Point mutations in a minibinder against a glutaredoxin domain-containing protein

The target was a glutaredoxin domain-containing protein with the sequence: MTNVATVYSTTTCPYCTMMKNYLTEQNIEFEEVLLTTEEEKKKLVEETGQMGVPQTKLNGKWILGFNPEAVQEALKG

The starting binder had the sequence: SYSPRERLRAATADVYRLLRIKSEEQRRVLIRIVRRIMRNPLSSREIFALVRRNAHKIDAEVKNHIYAFWYAMKLVRKEEAQ

This is the structural model for those sequences.
Amino acid sequence: MTNVATVYSTTTCPYCTMMKNYLTEQNIEFEEVLLTTEEEKKKLVEETGQMGVPQTKLNGKWILGFNPEAVQEALKG
Amino acid sequence: SYSPRERLRAATADVYRLLRIKSEEQRRVLIRIVRRIMRNPLSSREIFALVRRNAHKIDAEVKNHIYAFWYAMKLVRKEEAQ
């Protein structure tokens, strides 16, 4: 079964780059959604309750910020 | 994209920021773990256990920045070993 994550990011985000590197290293396929407007950012905050990036959805679970342990827990699903 | 050293610089700056704003208890944990990471490479199992053991003393922000610092150091060390 292929795990596909969605990484919400911005263009100038070192931790977003770090999360993408981590997912690649772990062989987790992912799509990136670049947040380019304030409307897009607001919608994300409304869903997750958190500001900032990266925010990663994997196997129905949200991972806020850079958290490799949460990534591994989501994979156990 | 950001190089390993650029990511480490960002993570280090955030450690210094957290040291200025967090409680003494959180600062002590942050300093101890960052020093441990700097001293020797830690496996994923080791860092997860270390953070879990201290989870009741630190908030989510401190926890995530510990992970960011650890991973940034791992990438720099990997680059230097090549």

All structures and changes in binding described here were predicted by computation, and none was measured.

1. Tyr67→Trp altered a residue in binder helix 4 that lay against target Phe66, Asn67, Pro68 and Glu69 and hydrogen-bonded to Glu69. The mutation was predicted to impair binding severely, and the starting design remained the template. Tryptophan reached the same four residues but lost the hydrogen bond, and binder Tyr2 lost contact with target Thr17. The larger ring apparently could not compensate for the missing hydroxyl.

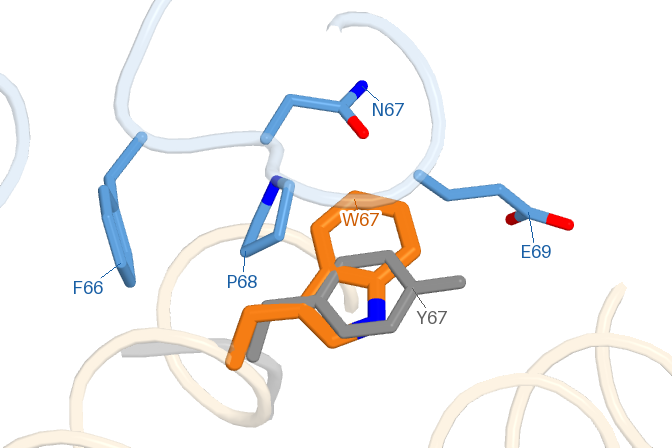
Tyr67→Trp, with the old side chain in gray, the new one in orange and target Phe66, Asn67, Pro68 and Glu69 in blue. Each close-up shows one of several predicted models, with close polar atoms joined by dashes; the text follows the consensus of the predictions, so the two can differ.

2. Ala10→Trp enlarged a side chain in binder helix 1 that rested on target Pro14. The calculation favored this mutant, which became the template. Trp10 also rested on Pro14, and its broad ring probably buried more of the nonpolar proline than a methyl group could.

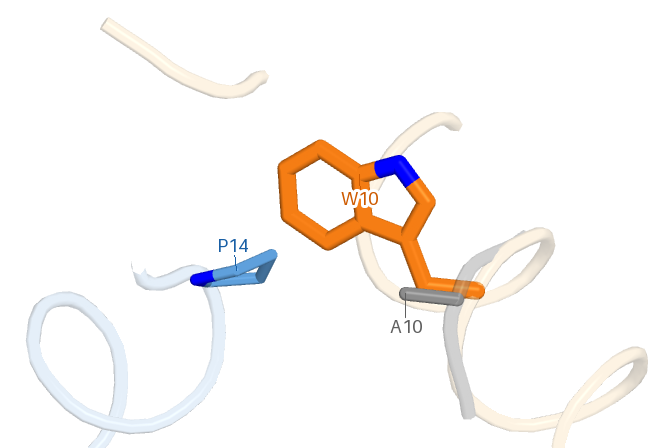
Ala10→Trp beside target Pro14.

3. Asn64→Tyr, in binder helix 4, replaced a residue that hydrogen-bonded to the backbone of target Leu64 and touched target Phe66. Binding was predicted to be impaired, and the mutation was dropped. Tyrosine kept a bond to that backbone and contacted target Leu64, Gly65 and Asn67 instead of Phe66, while binder Tyr67 no longer packed against target Glu69. These losses may have outweighed the new contacts.

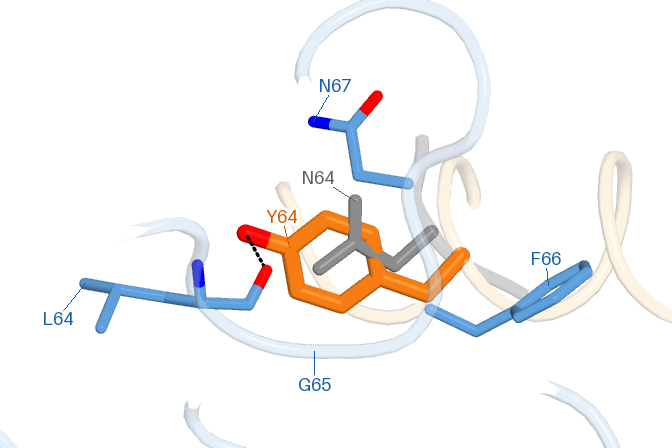
Asn64→Tyr with target Leu64, Gly65, Phe66 and Asn67.

4. Tyr67→Glu put an acid in place of the binder ring that spanned target Phe66 to Glu69. The calculation strongly disfavored it, so the template was unchanged. The mutant could not be placed reliably on the target, leaving its contacts unknown. Lost aromatic packing and repulsion from target Glu69 were plausible causes.

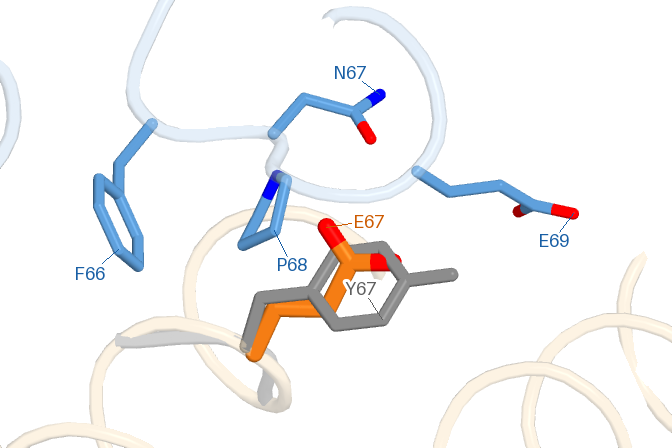
Tyr67→Glu, superimposed on the template's pose, with target Phe66, Asn67, Pro68 and Glu69.

5. Tyr67→His exchanged the same tyrosine, the hydrogen-bond partner of target Glu69, for a smaller ring. A large impairment of binding was predicted, and tyrosine was retained. Histidine touched only target Phe66 and Pro68, probably being too short to reach Glu69. A new hydrogen bond from binder His65 to target Tyr15 and a contact between binder Ala68 and target Phe66 did not make up the difference.

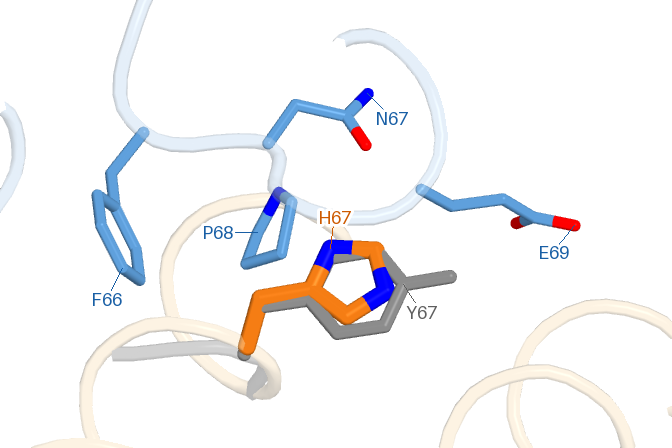
Tyr67→His with target Phe66, Asn67, Pro68 and Glu69.

6. In binder helix 3, Phe48→Asn removed a ring that leaned on target Pro68, Glu69 and Gln72. This mutant was heavily disfavored by the calculation and was discarded. No dependable bound arrangement emerged. A small polar amide presumably could not cover the surface that phenylalanine had buried.

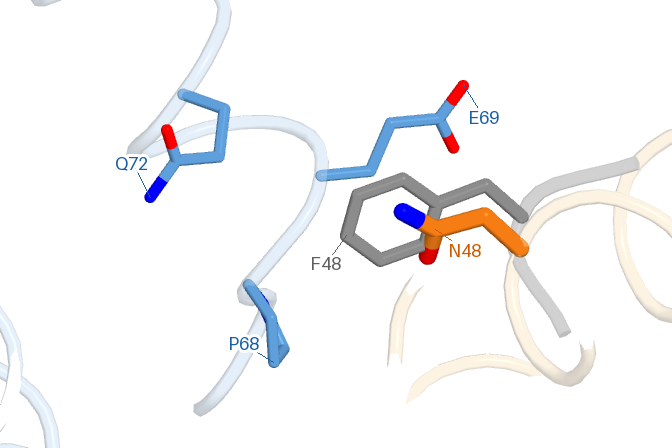
Phe48→Asn with target Pro68, Glu69 and Gln72.

7. Tyr67→Trp was repeated in the template carrying Trp10, where the tyrosine still covered target Phe66 to Glu69 and bonded to Glu69. It was again predicted to impair binding greatly and was not kept. Tryptophan retained target Phe66, Asn67 and Pro68 but lost Glu69 altogether. Binder His65 gained a hydrogen bond to target Tyr15, whereas binder Asp14 stopped packing on that residue and binder Asn64 lost its bond to target Leu64. No replacement had reproduced the bond to Glu69, suggesting that tyrosine's hydroxyl mattered along with its shape.

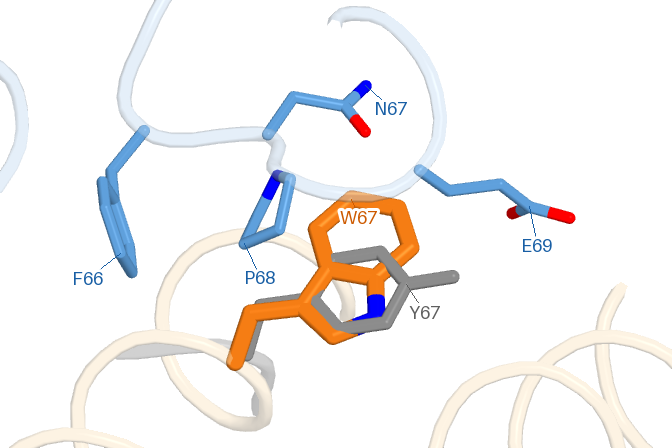
Tyr67→Trp near target Phe66, Asn67, Pro68 and Glu69.

8. Lys63→Arg changed a residue in binder helix 4 that only grazed target Asn67. The mutation was predicted to improve binding and was carried forward. Arginine made equally marginal contact with Asn67, so the contacts did not explain the gain.

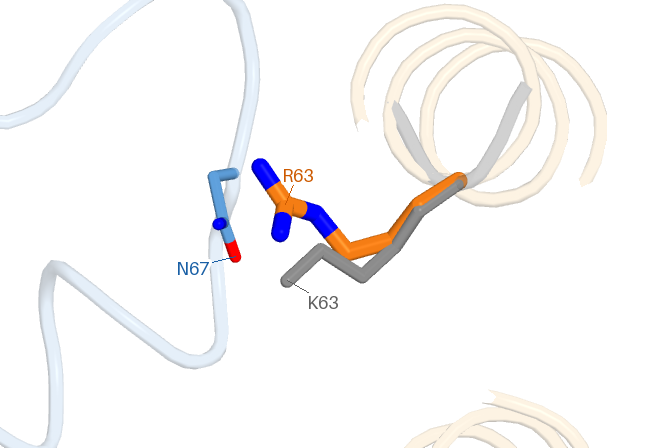
Lys63→Arg beside target Asn67.

9. Arg63→Leu made this peripheral neighbor of target Asn67 nonpolar. The calculation disfavored the change, and arginine stayed. Leucine still brushed Asn67, but binder Asn64 lost contact with target Phe66. Since arginine had also outperformed lysine, its length or guanidinium group may have mattered beyond charge alone.

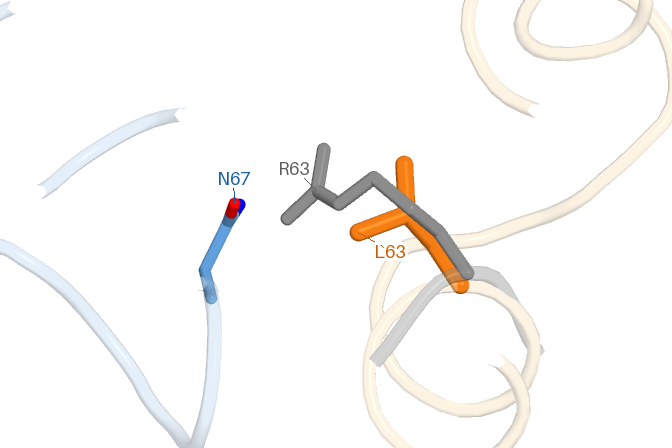
Arg63→Leu beside target Asn67.

10. Lys74→Glu reversed the charge of a residue in binder helix 4 that formed a salt bridge with target Glu25. It was predicted to impair binding and was set aside. Glu74 had no stable target contact, and binder Lys78 paired with Glu25 instead. The substitute bridge apparently did not offset losing the original and bringing like charges together.

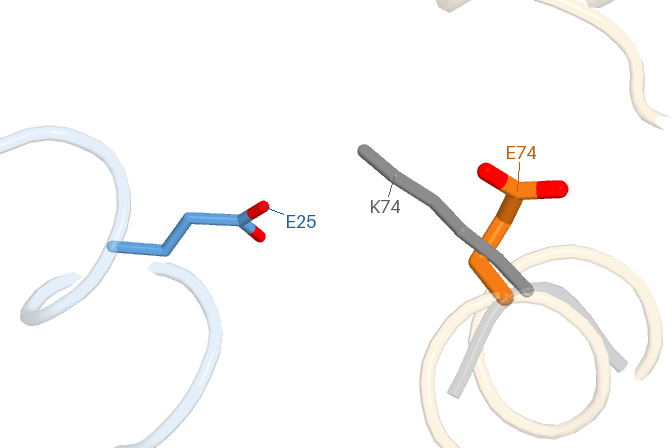
Lys74→Glu with target Glu25.

11. Arg7→Leu, in binder helix 1, replaced a residue that in the template made only glancing contact with target Thr17, Met18 and Asn21. Improved binding was predicted, and the mutant became the template. Leucine settled against target Pro14, Thr17 and Met18, while binder Tyr2 and Tyr71 gained contacts with target Cys13 and Asn21, respectively. A compact hydrophobic side chain probably suited this largely nonpolar patch better than a long, charged one.

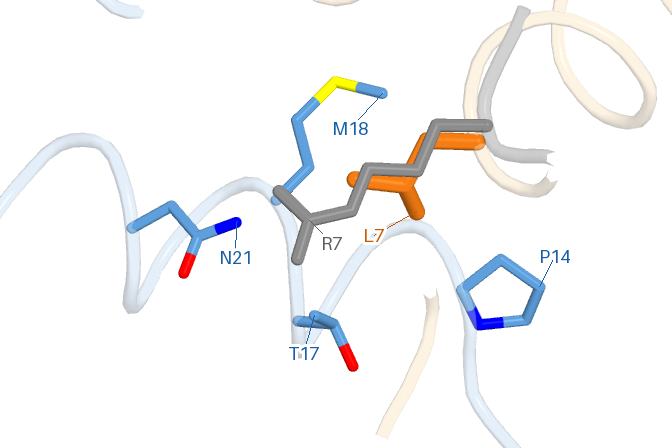
Arg7→Leu with target Pro14, Thr17, Met18 and Asn21.

12. Trp10→Ile replaced the binder residue that covered target Pro14 and made a backbone hydrogen bond with target Tyr15. Predicted binding was essentially unchanged, and the template kept tryptophan. Isoleucine maintained the Pro14 contact without the hydrogen bond, and binder Leu7 lost contact with target Thr17. Hydrophobic bulk greater than alanine's, whether aromatic or not, seemed sufficient here.

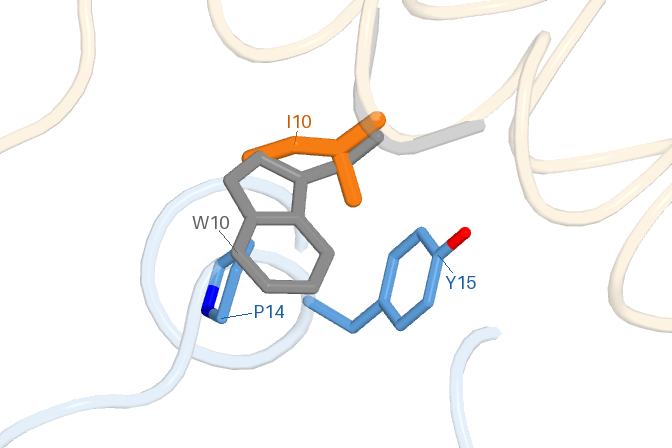
Trp10→Ile with target Pro14 and Tyr15.

13. Tyr2→Phe removed the hydroxyl from a binder loop residue lying on target Cys13, Pro14 and Thr17. The calculation showed no clear preference, so tyrosine remained. Phenylalanine made the same contacts, implying that the ring supplied the interaction and the hydroxyl added little.

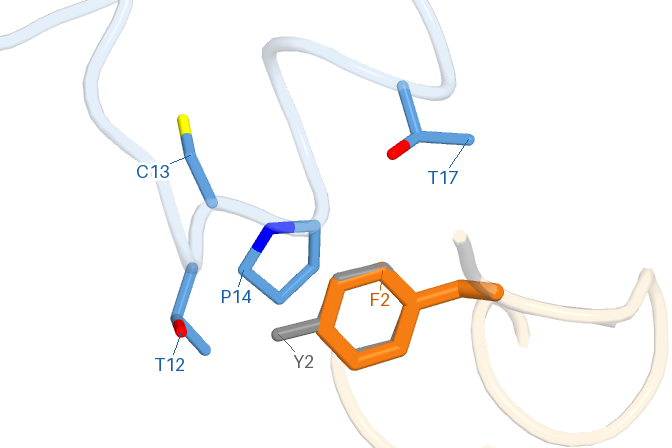
Tyr2→Phe with target Thr12, Cys13, Pro14 and Thr17.

14. Asp14→Trp, in binder helix 1, changed a residue that both touched and hydrogen-bonded to target Tyr15. The mutant was disfavored by the calculation and was not adopted. Trp14 found no lasting partner on the target. Binder Trp10 gained contacts with target Tyr15 and Met18, and binder Tyr71 bonded to the backbone of target Tyr22, but losing aspartate's interactions with Tyr15 probably cost more.

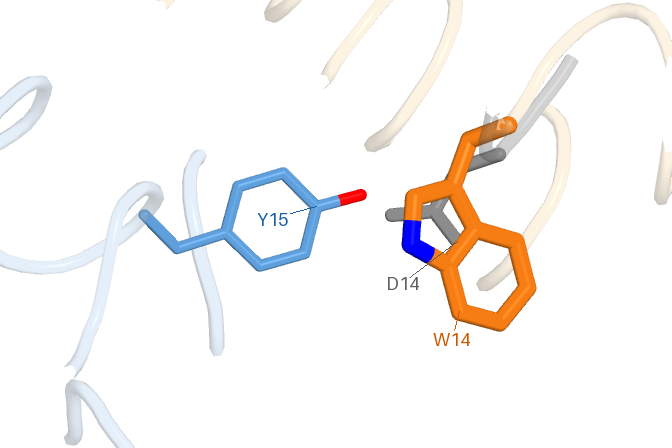
Asp14→Trp beside target Tyr15.

15. Ala72→Arg lengthened a side chain in binder helix 4 that scarcely reached target Met18. Binding was predicted to be sharply impaired, and alanine was kept. Arginine pressed against Met18, and binder His65 gained a hydrogen bond to target Tyr15. However, binder Tyr2, Leu7 and Asp14 lost their packing on target Cys13, Met18 and Tyr15, respectively. The bulky, charged residue may have crowded the binder's N-terminal region out of position.

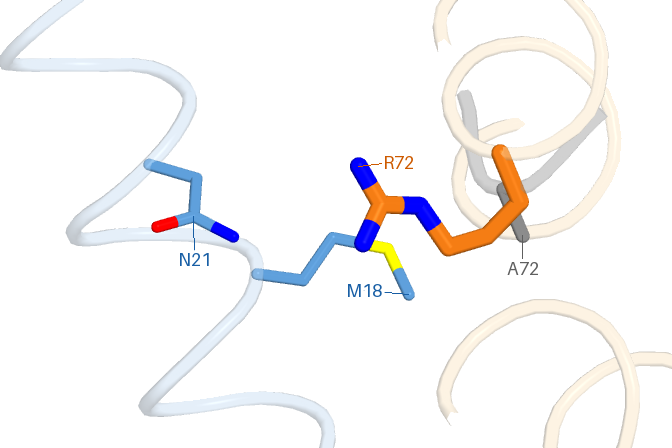
Ala72→Arg with target Met18 and Asn21.

16. His65→Tyr enlarged a ring in binder helix 4 that sat against target Tyr15. The calculation disfavored this mutation, leaving the template as it was. Tyr65 only skimmed Tyr15, and binder Tyr2, Asp14 and Tyr71 ceased to pack against target Cys13, Tyr15 and Met18, respectively. The larger ring probably fitted poorly and disturbed the surrounding interface.

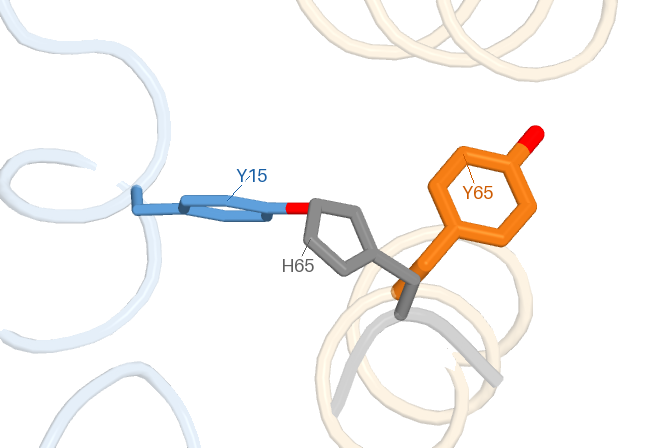
His65→Tyr beside target Tyr15.

The best design carried Ala10→Trp, Lys63→Arg and Arg7→Leu. It was predicted to bind far better than the starting design, with a confidently modelled interface, and had the sequence: SYSPRELLRWATADVYRLLRIKSEEQRRVLIRIVRRIMRNPLSSREIFALVRRNAHKIDAEVRNHIYAFWYAMKLVRKEEAQ

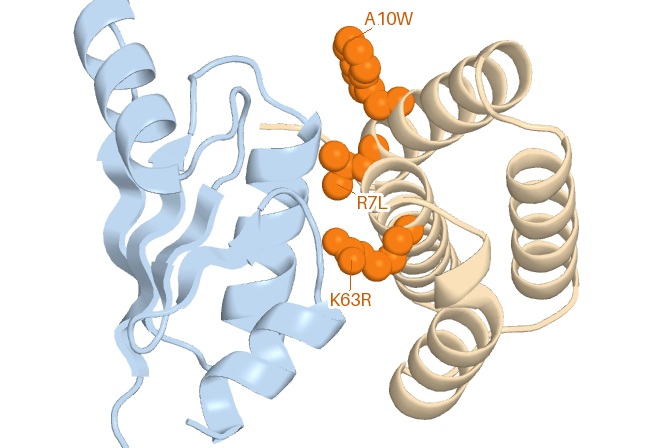
The final complex, with the target in pale blue, the binder in pale orange and the mutated side chains Leu7, Trp10 and Arg63 as orange spheres.

Overall, the predictions favored nonpolar coverage of target Pro14, Thr17 and Met18, supplied by leucine at binder position 7, tryptophan or isoleucine at 10, and tyrosine or phenylalanine at 2. Around target Pro68 and Glu69, they strongly favored the binder's aromatic Phe48 and hydrogen-bonding Tyr67. Binder Asp14 and His65 were preferred beside target Tyr15, binder Asn64 beside target Leu64 and Phe66, and the binder's positive Lys74 opposite target Glu25. Arginine was favored at binder position 63 for no evident structural reason.

The modelled interface also included three binder residues that were never varied. Arg52 formed a salt bridge with target Glu69, Ala68 fitted against target Tyr15 and Met18, and Tyr71 lay across target Met18, Asn21, Tyr22 and Phe66 while hydrogen-bonding to Glu25. The predictions disfavored acids at binder positions 67 and 74, other rings at 67, a small polar residue at 48, leucine at 63, and the bulkier replacements tried at 14, 64, 65 and especially 72.